Q: A methionine sits on a helix in this site, among phenylalanine, leucine and several prolines. It belongs to a nuclear transport factor 2 family protein from Flavobacteriales, and the binder is a nanobody.

The target sequence is: MKKYILFTIIAFVAFSCETKTVEVETGGGEIVMGQYAGEKLFFASDETVEIAKTMVNAYSNKDFDLVNQYSADTVYFKPPQGGEYIPIPIPANDFLAMLTDPYDSIVRNIRSIVPLKRKEGDNAGVYINFDETTYGKDGTVTKSNIIDRMWVRDGKVYRIEQWVAESN

The starting nanobody is: DVQLQESGGGLVQAGGSLRLSCAASGSTSLLYIMGWWRQAPGKEREFVARILYGGDTYLADSVKGRFTISIDSAENTLALQMNRLKPEDTAVYYCFAWAGRKYWGQGTQVTVSS

This is the structural model for those sequences.
Amino acid sequence: MKKYILFTIIAFVAFSCETKTVEVETGGGEIVMGQYAGEKLFFASDETVEIAKTMVNAYSNKDFDLVNQYSADTVYFKPPQGGEYIPIPIPANDFLAMLTDPYDSIVRNIRSIVPLKRKEGDNAGVYINFDETTYGKDGTVTKSNIIDRMWVRDGKVYRIEQWVAESN
Amino acid sequence: DVQLQESGGGLVQAGGSLRLSCAASGSTSLLYIMGWWRQAPGKEREFVARILYGGDTYLADSVKGRFTISIDSAENTLALQMNRLKPEDTAVYYCFAWAGRKYWGQGTQVTVSS
């Protein structure tokens, strides 16, 4: 009564011979400098992608409540001119209004999102590349390409670094 | 902490020009937004202009085409070039900065006579 179980096991063993397994390294790259130098980078969760996408679009929609919802109690911002991280207390409505009030509309088109994490880390660094066109209340139109690195922990953005290439 | 010191205010006839300056000192590495607000006697303080350290500018409708805002980010010095001044521009002009929180200067008086 138990002979088919034995034959099934033997059949699986017989079919698995001659298979060469190739180890596939992660596609996330590596850390080169600092205390984690030499560690590989892994792709973080789809949730971190959606958080970064939500933050980028919420800003351009002037949806400050949604920006605040996905932000930690303070977001540390490094602007494109460089320098220190600037603490932005949440709710950030006054700060965001000072940035967005000049514009009738802000249009963002996302090019790519790359979520990276350390194997043992509790956070992810999400690189999001997008084009931005601003339509000023004064009639000025400005086009830029932007890369944000958004740092996410526990479903919240707590740090942003920004790079900007302005187009004429 | 950031300290803001205005200069360049004064008395000018209508149609004239003035250039206001604001020097920032202290913890200037956190500077990101700078700008100008003004307060006329008996009125609320009102927005004039702001600039981001990346160079992006915004001016109130009442001053567009007459005022120009600029910043020397290496010197942390803000300027407001005021041309074609009108009596309605008479006010105390305050420099402000946002560097993790809002900072205000002491103000400089601009008086435009008819």
């Amino acid at each position: 009564m138990k002979k088919y179980i034995l034959f099934t096991i033997i059949a699986f063993v017989a079919f698995s011979c001659e298979t060469k397994t190739v180890e596939v390294e992660t596609g996330g790259g590596e850390i080169v400098m600092g205390q984690y130098a030499g560690e590989k980078l892994f792709f973080a969760s789809d949730e971190t992608v959606e958080i970064a996408k939500t933050m980028v679009n919420a800003y351009s929609n002037k949806d400050f409540d949604l920006v605040n919802q996905y932000s930690a109690d303070t977001v540390y911002f490094k602007p494109p001119q460089g320098g220190e991280y600037i603490p932005i207390p949440i709710p950030a409505n006054d700060f965001l209004a000072m940035l967005t009030d000049p514009y009738d509309s802000i249009v963002r088109n996302i090019r790519s999102i790359v979520p990276l994490k350390r194997k043992e880390g509790d956070n992810a660094g999400v690189y999001i590349n997008f084009d931005e066109t601003t339509y000023g209340k004064d009639g000025t139109v400005t086009k830029s390409n932007i890369i944000d690195r958004m740092w996410v922990r526990d479903g919240k953005v707590y740090r942003i670094e920004q790079w900007v290439a302005e187009s004429n | 902490d950031v300290q803001l010191q205005e200069s360049g205010g004064g008395l000018v006839q209508a149609g004239g020009s003035l250039r206001l300056s604001c020097a920032a000192s202290g913890s200037t590495s956190l500077l990101y937004i700078m700008g100008w607000w003004r307060q006329a006697p008996g009125k609320e303080r009102e927005f004039v202009a702001r600039i981001l350290y990346g160079g992006d500018t915004y001016l109130a409708d009442s001053v567009k085409g007459r005022f120009t805002i600029s910043i020397d980010s290496a010197e942390n010095t803000l300027a407001l070039q005021m041309n074609r001044l009108k009596p309605e521009d008479t006010a105390v002009y305050y420099c402000f900065a946002w560097a993790g929180r809002k900072y205000w200067g002491q103000g400089t008086q601009v008086t435009v006579s008819s």

How do they meet?

A: All structures and effects on binding here come from computation, not experiment. Numbering runs sequentially along each chain rather than by an antibody scheme. The nanobody's three CDR loops cover the target's helical Phe95, Met98 and Leu99, along with neighbouring strands and loops.

Q: The first candidate is Phe96Leu, in CDR3, where the phenylalanine rests against the target's Met98. Is it predicted to be a worse binder than the starting design?

A: No, it is predicted to bind about the same. Leucine keeps that contact, although the binder's Trp98 loses its own with the methionine. The aromatic ring seems dispensable. The starting design stays the running best.

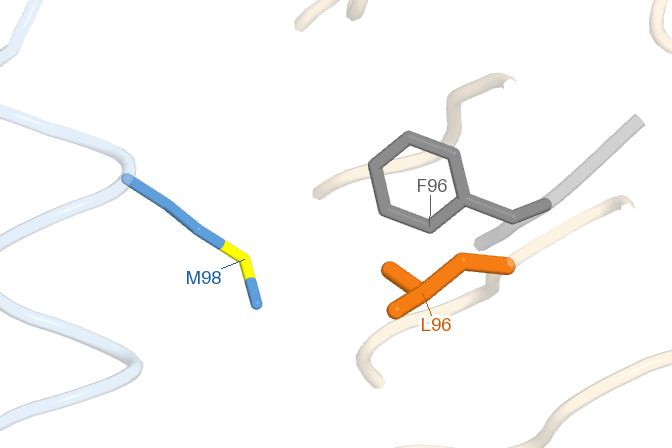
Phe96Leu beside the target's Met98, with the old side chain gray, the new one orange and target residues blue. Throughout, dashed lines are the polar contacts of just the one model drawn; a bond that most other predictions lack is treated as absent in the text.

Q: Ile33, in CDR1, lies against the target's Phe95 and Met98. Is modelled binding worse or better with Ile33Leu?

A: Worse, by prediction, and the binder cannot be placed reliably. Leucine is just as hydrophobic but branches farther from the backbone, so shape probably matters here.

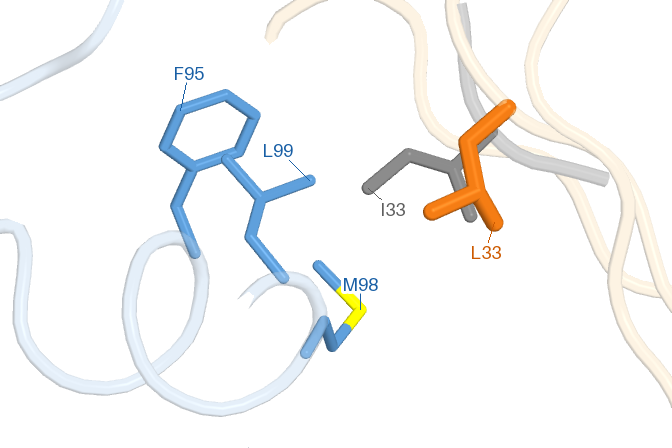
Ile33Leu with the target's Phe95, Met98 and Leu99.

Q: Leu30, in CDR1, grazes the target from Glu84 to Pro87, and Trp98, in CDR3, presses on its Phe95 and Met98. Is Leu30Gly + Trp98Phe predicted to bind weaker than the running best, or stronger?

A: Weaker, the prediction says. Gly30 only brushes the target's Ile86, while Phe98 meets its Ile88 and Phe95 but misses the methionine. Both mutations remove hydrophobic surface, and either could be responsible.

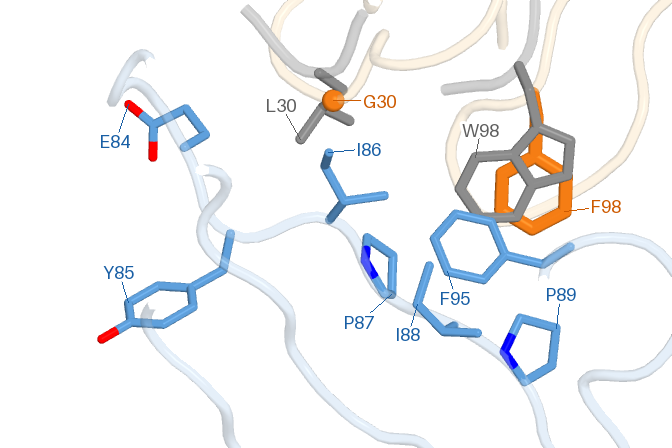
Leu30Gly + Trp98Phe with the target's Glu84 to Pro89 and Phe95.

Q: Gly100, in CDR3, skims the target's Ile86, Pro87 and Pro89. How does Gly100Leu alter recognition?

A: Predicted recognition worsens, and the binding position becomes uncertain. There may be no room for a side chain, or the loop may need glycine's backbone freedom.

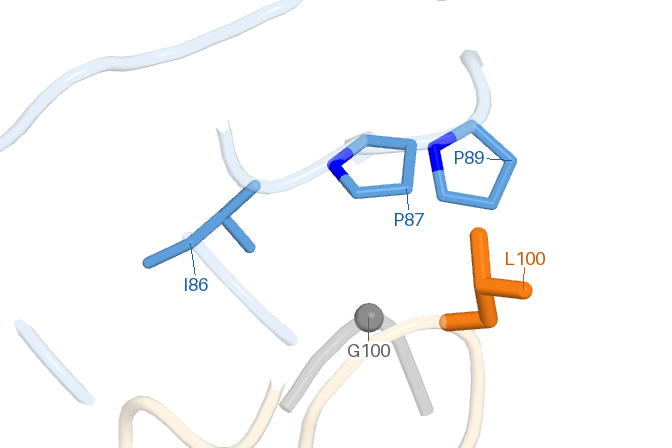
Gly100Leu with the target's Ile86, Pro87 and Pro89.

Q: Tyr53, in CDR2, leans on the target's Gln81. I'm deciding whether to order Tyr53Val. Is it expected to bind better or worse than the running best?

A: Better; predicted binding improves. Valine hardly reaches Gln81, but the binder's Tyr58 gains contact with the target's Asp101, and the binder's Trp98 with Pro89. Removing the ring may let the nanobody settle more closely elsewhere. This becomes the running best.

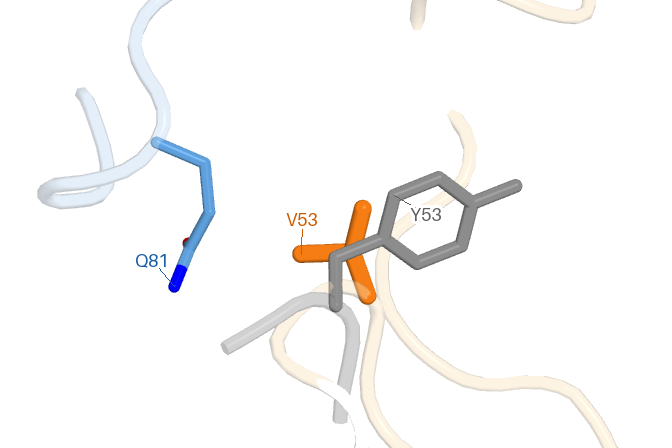
Tyr53Val beside the target's Gln81.

Q: Ile33 still meets the target's Phe95 and Met98, and Gly100 still skims Ile86, Pro87 and Pro89. Is Ile33Leu + Gly100Asp predicted to make a better or a worse binder?

A: A far worse one in the prediction, with no dependable placement. Ile33Leu was already unfavorable alone, and aspartate may add to the cost by bringing charge against a nonpolar surface.

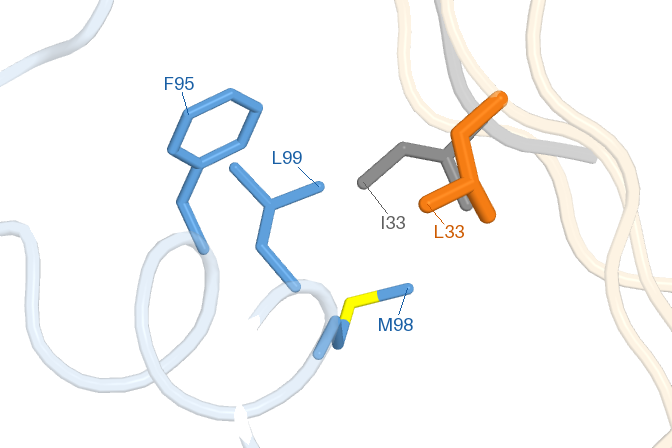
The Ile33Leu mutation of this pair, with the target's Phe95, Met98 and Leu99.

Q: Tyr58, in CDR2, covers the target's Asp101 and Pro102, while Gly100 lightly touches the strand around Pro87. Is Tyr58Arg + Gly100Trp expected to be a worse binder than the running best?

A: Yes, it is predicted to bind far worse, and its position is unresolved. Tryptophan plausibly crowds the strand, and arginine gives up a ring that suits proline. Their effects cannot be separated.

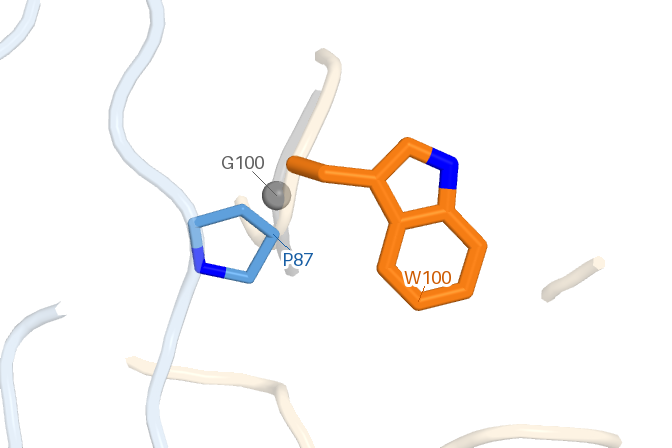
Gly100Trp near the target's Pro87, with the variant laid onto the earlier design's pose.

Q: Back at Ile33, against the target's Phe95 and Met98, is predicted binding worse or better with Ile33Asn?

A: Far worse, as computed, with no trustworthy arrangement of the complex. A polar amide probably finds no hydrogen-bond partner on this greasy patch. Together with the leucine result, that suggests both shape and hydrophobicity count.

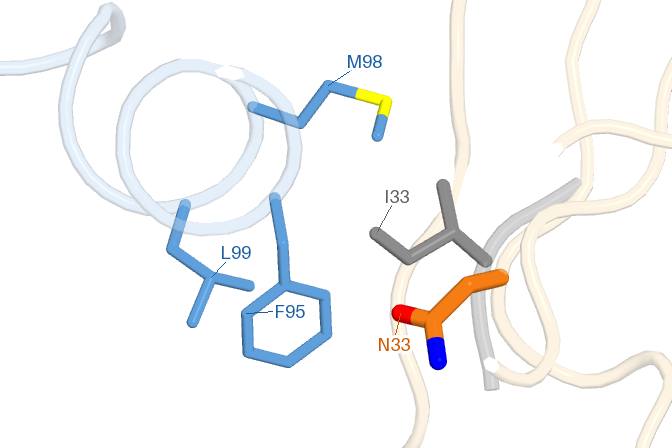
Ile33Asn, laid onto the earlier design's pose, with the target's Phe95, Met98 and Leu99.

Q: Phe96 still rests on the target's Met98. Would Phe96Met be expected to bind weaker than the running best, or stronger?

A: Probably neither; the predictions are roughly equal. Met96 only grazes the target's methionine. The binder's Lys102 shifts onto that methionine, giving up its contact and salt bridge with the target's Asp94. The binder's Asp56 regains a hydrogen bond to Tyr103, and its Trp98 reaches Ile88. Gains and losses appear to cancel, and the running best is unchanged.

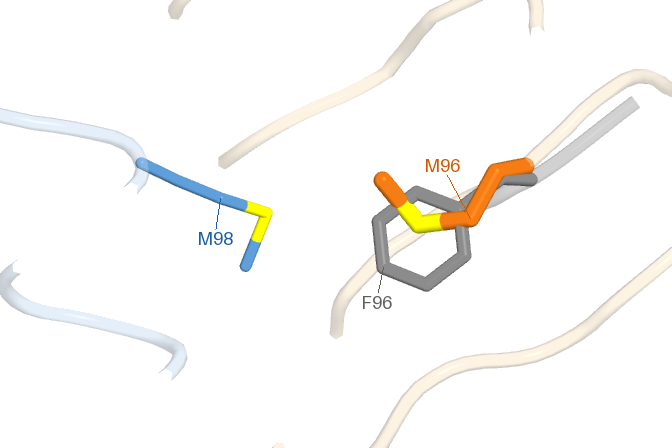
Phe96Met beside the target's Met98.

Q: Tyr32, in CDR1, nestles among the target's Phe77, Pro79, Ile86, Phe95 and Leu99. How does Tyr32His alter recognition?

A: Recognition worsens greatly in the model, which finds no reliable fit. Histidine is smaller and more polar, so it probably fills this hydrophobic pocket poorly.

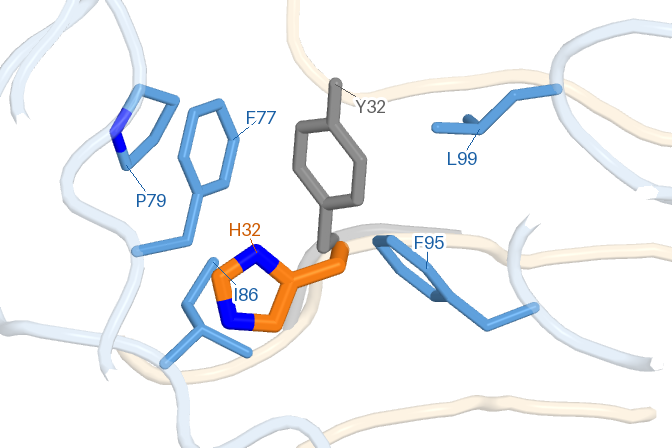
Tyr32His, laid onto the earlier design's pose, with the target's Phe77, Pro79, Ile86, Phe95 and Leu99.

Q: Gly54, in CDR2, just reaches the target's Gln81. If I order Gly54Pro, should I expect better or worse binding than the running best?

A: Worse; predicted binding drops. Proline sits against Gln81 and the binder's Trp98 gains Ile88, so the contacts do not explain the loss. The turn may need backbone angles that glycine allows.

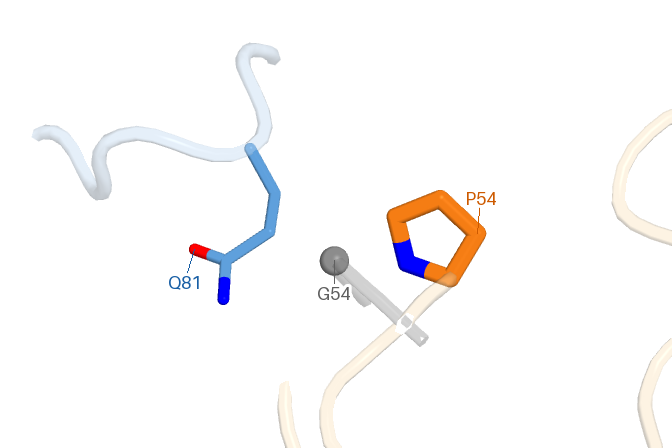
Gly54Pro beside the target's Gln81, with the old binder laid onto the new pose.

Q: Ser29, in CDR1, touches and hydrogen-bonds to the target's Glu84, and Leu52, in CDR2, lies on its Leu99. Is Ser29Leu + Leu52Ile expected to make a better or a worse binder?

A: A far worse one, by prediction. Leu29 has no lasting target contact, while Ile52 keeps Leu99. The binder's Leu30 gains Pro79 and its Asp56 bonds to Tyr103, evidently without compensating. Losing serine's hydroxyl is a plausible cause, but the altered branching at 52 could contribute.

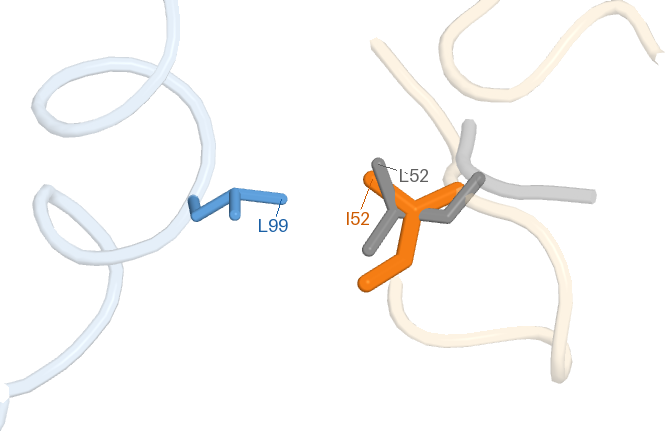
The Leu52Ile mutation of this pair, beside the target's Leu99.

Q: Leu31, in CDR1, makes no consistent target contact, and Phe96 meets the target's Met98. Is Leu31Ile + Phe96Met modelled as a worse binder than the running best?

A: No, it is predicted to bind better. Ile31 also stays off the target, and the contacts shift as with Phe96Met alone, including the binder's Lys102 moving from Asp94 to Met98. Since Phe96Met alone was neutral, Ile31 seems to make the difference, by itself or together with Met96. The contacts do not show why; it may shape CDR1 from within. Both mutations enter the running best.

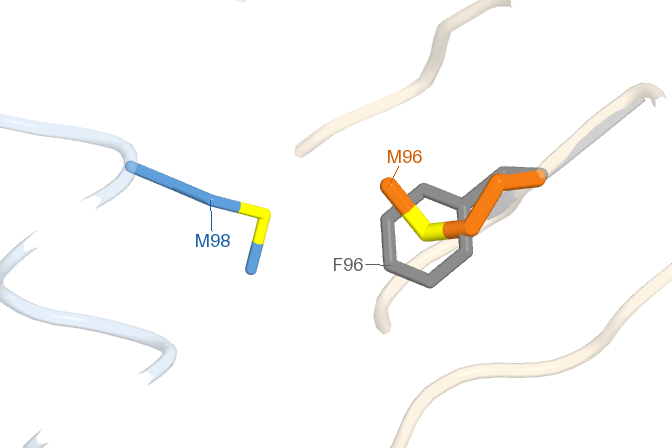
The Phe96Met mutation of this pair, beside the target's Met98.

Q: Gly100 now brushes the target's Pro87 and Pro89, and Lys102, also in CDR3, rests on its Met98. Is computed binding worse or better with Gly100Tyr + Lys102Leu?

A: Far worse, as modelled, and the placement is doubtful. Every candidate with a side chain at 100 has fared worse, which makes tyrosine a suspect, though Lys102Leu is not tested alone.

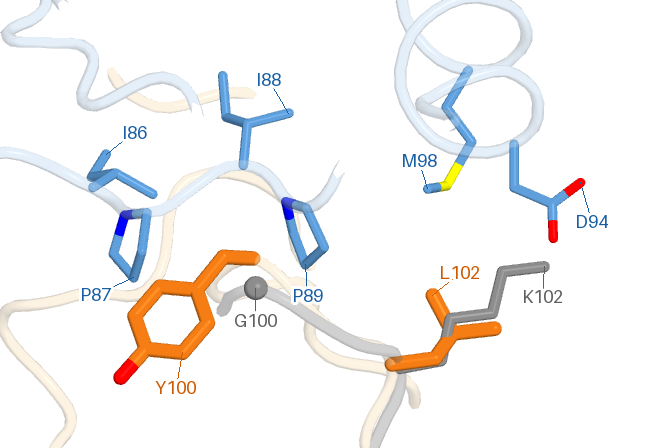
Gly100Tyr + Lys102Leu, laid onto the earlier design's pose, with the target's Ile86 to Pro89, Asp94 and Met98.

Q: Gly54 still grazes the target's Gln81. Is Gly54Asp predicted to bind weaker than the running best, or stronger?

A: Weaker, as computed, although aspartate makes fuller contact with Gln81. Two very different replacements add contact and still lose ground, which suggests the turn favors glycine itself.

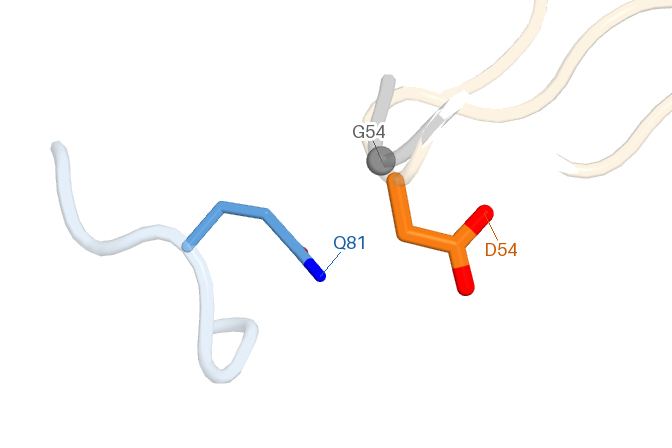
Gly54Asp beside the target's Gln81.

Q: Val53 scarcely touches the target's Gln81, and Asp56, also in CDR2, hydrogen-bonds to its Tyr103. How does Val53Arg + Asp56Ser alter recognition?

A: Predicted recognition improves. Arg53 lies along the target's Pro79 and Gln81 and hydrogen-bonds to the Gly82 backbone. Ser56 only brushes Tyr103, while the binder's Arg50 gains a bond to the Leu99 backbone. Slender, flexible arginine may fit this loop where tyrosine's ring was awkward, and removing a negative charge may suit an acidic site. Neither mutation can be credited alone, and both are carried forward.

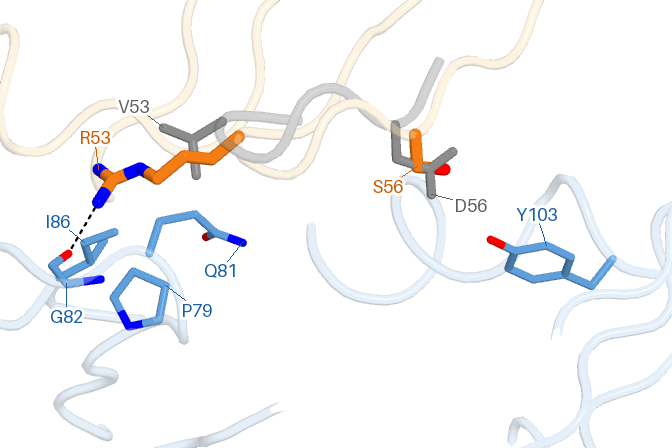
Val53Arg + Asp56Ser with the target's Pro79, Gln81, Gly82, Ile86 and Tyr103.

Q: Which design comes out best overall?

A: That one, which is Leu31Ile + Tyr53Arg + Asp56Ser + Phe96Met relative to the start. It is predicted to bind far better than the starting nanobody, with a confidently modelled interface.

Its sequence is: DVQLQESGGGLVQAGGSLRLSCAASGSTSLIYIMGWWRQAPGKEREFVARILRGGSTYLADSVKGRFTISIDSAENTLALQMNRLKPEDTAVYYCMAWAGRKYWGQGTQVTVSS

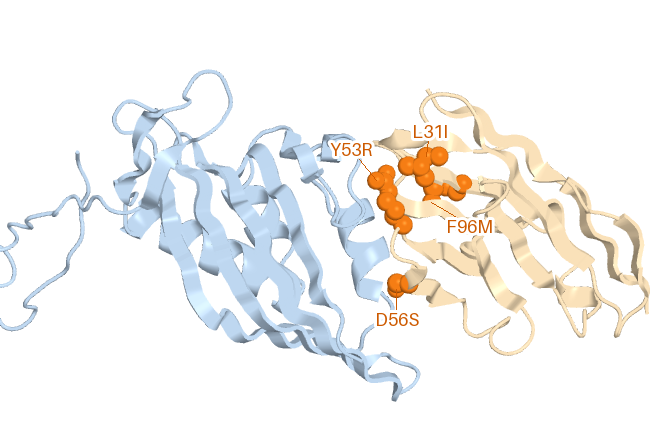
The final complex, with the target pale blue, the binder pale orange and side chains that differ from the start as orange spheres.

Q: What does this target want from a binder?

A: The predictions favor a closely fitted hydrophobic centre. The binder's Tyr32 fills the pocket formed by the target's Phe77, Pro79, Ile86, Phe95 and Leu99. Its branched Ile33 and broad Trp98 cover the target's Phe95 and Met98, while its Leu52 meets Leu99 and its Tyr58 meets Asp101 and Pro102.

Around that centre, they favor hydrogen-bond donors: the binder's Ser29 to the target's Glu84, Arg50 to the Met98 and Leu99 backbone, and Arg53, accompanied by Ser56, to the Gly82 backbone. Binder position 96 accepts several hydrophobic side chains, and isoleucine is favored at 31 alongside Met96.

They disfavor smaller or more polar residues at binder positions 32 and 33, even leucine's different branching at 33, and replacing the glycines at 54 and 100.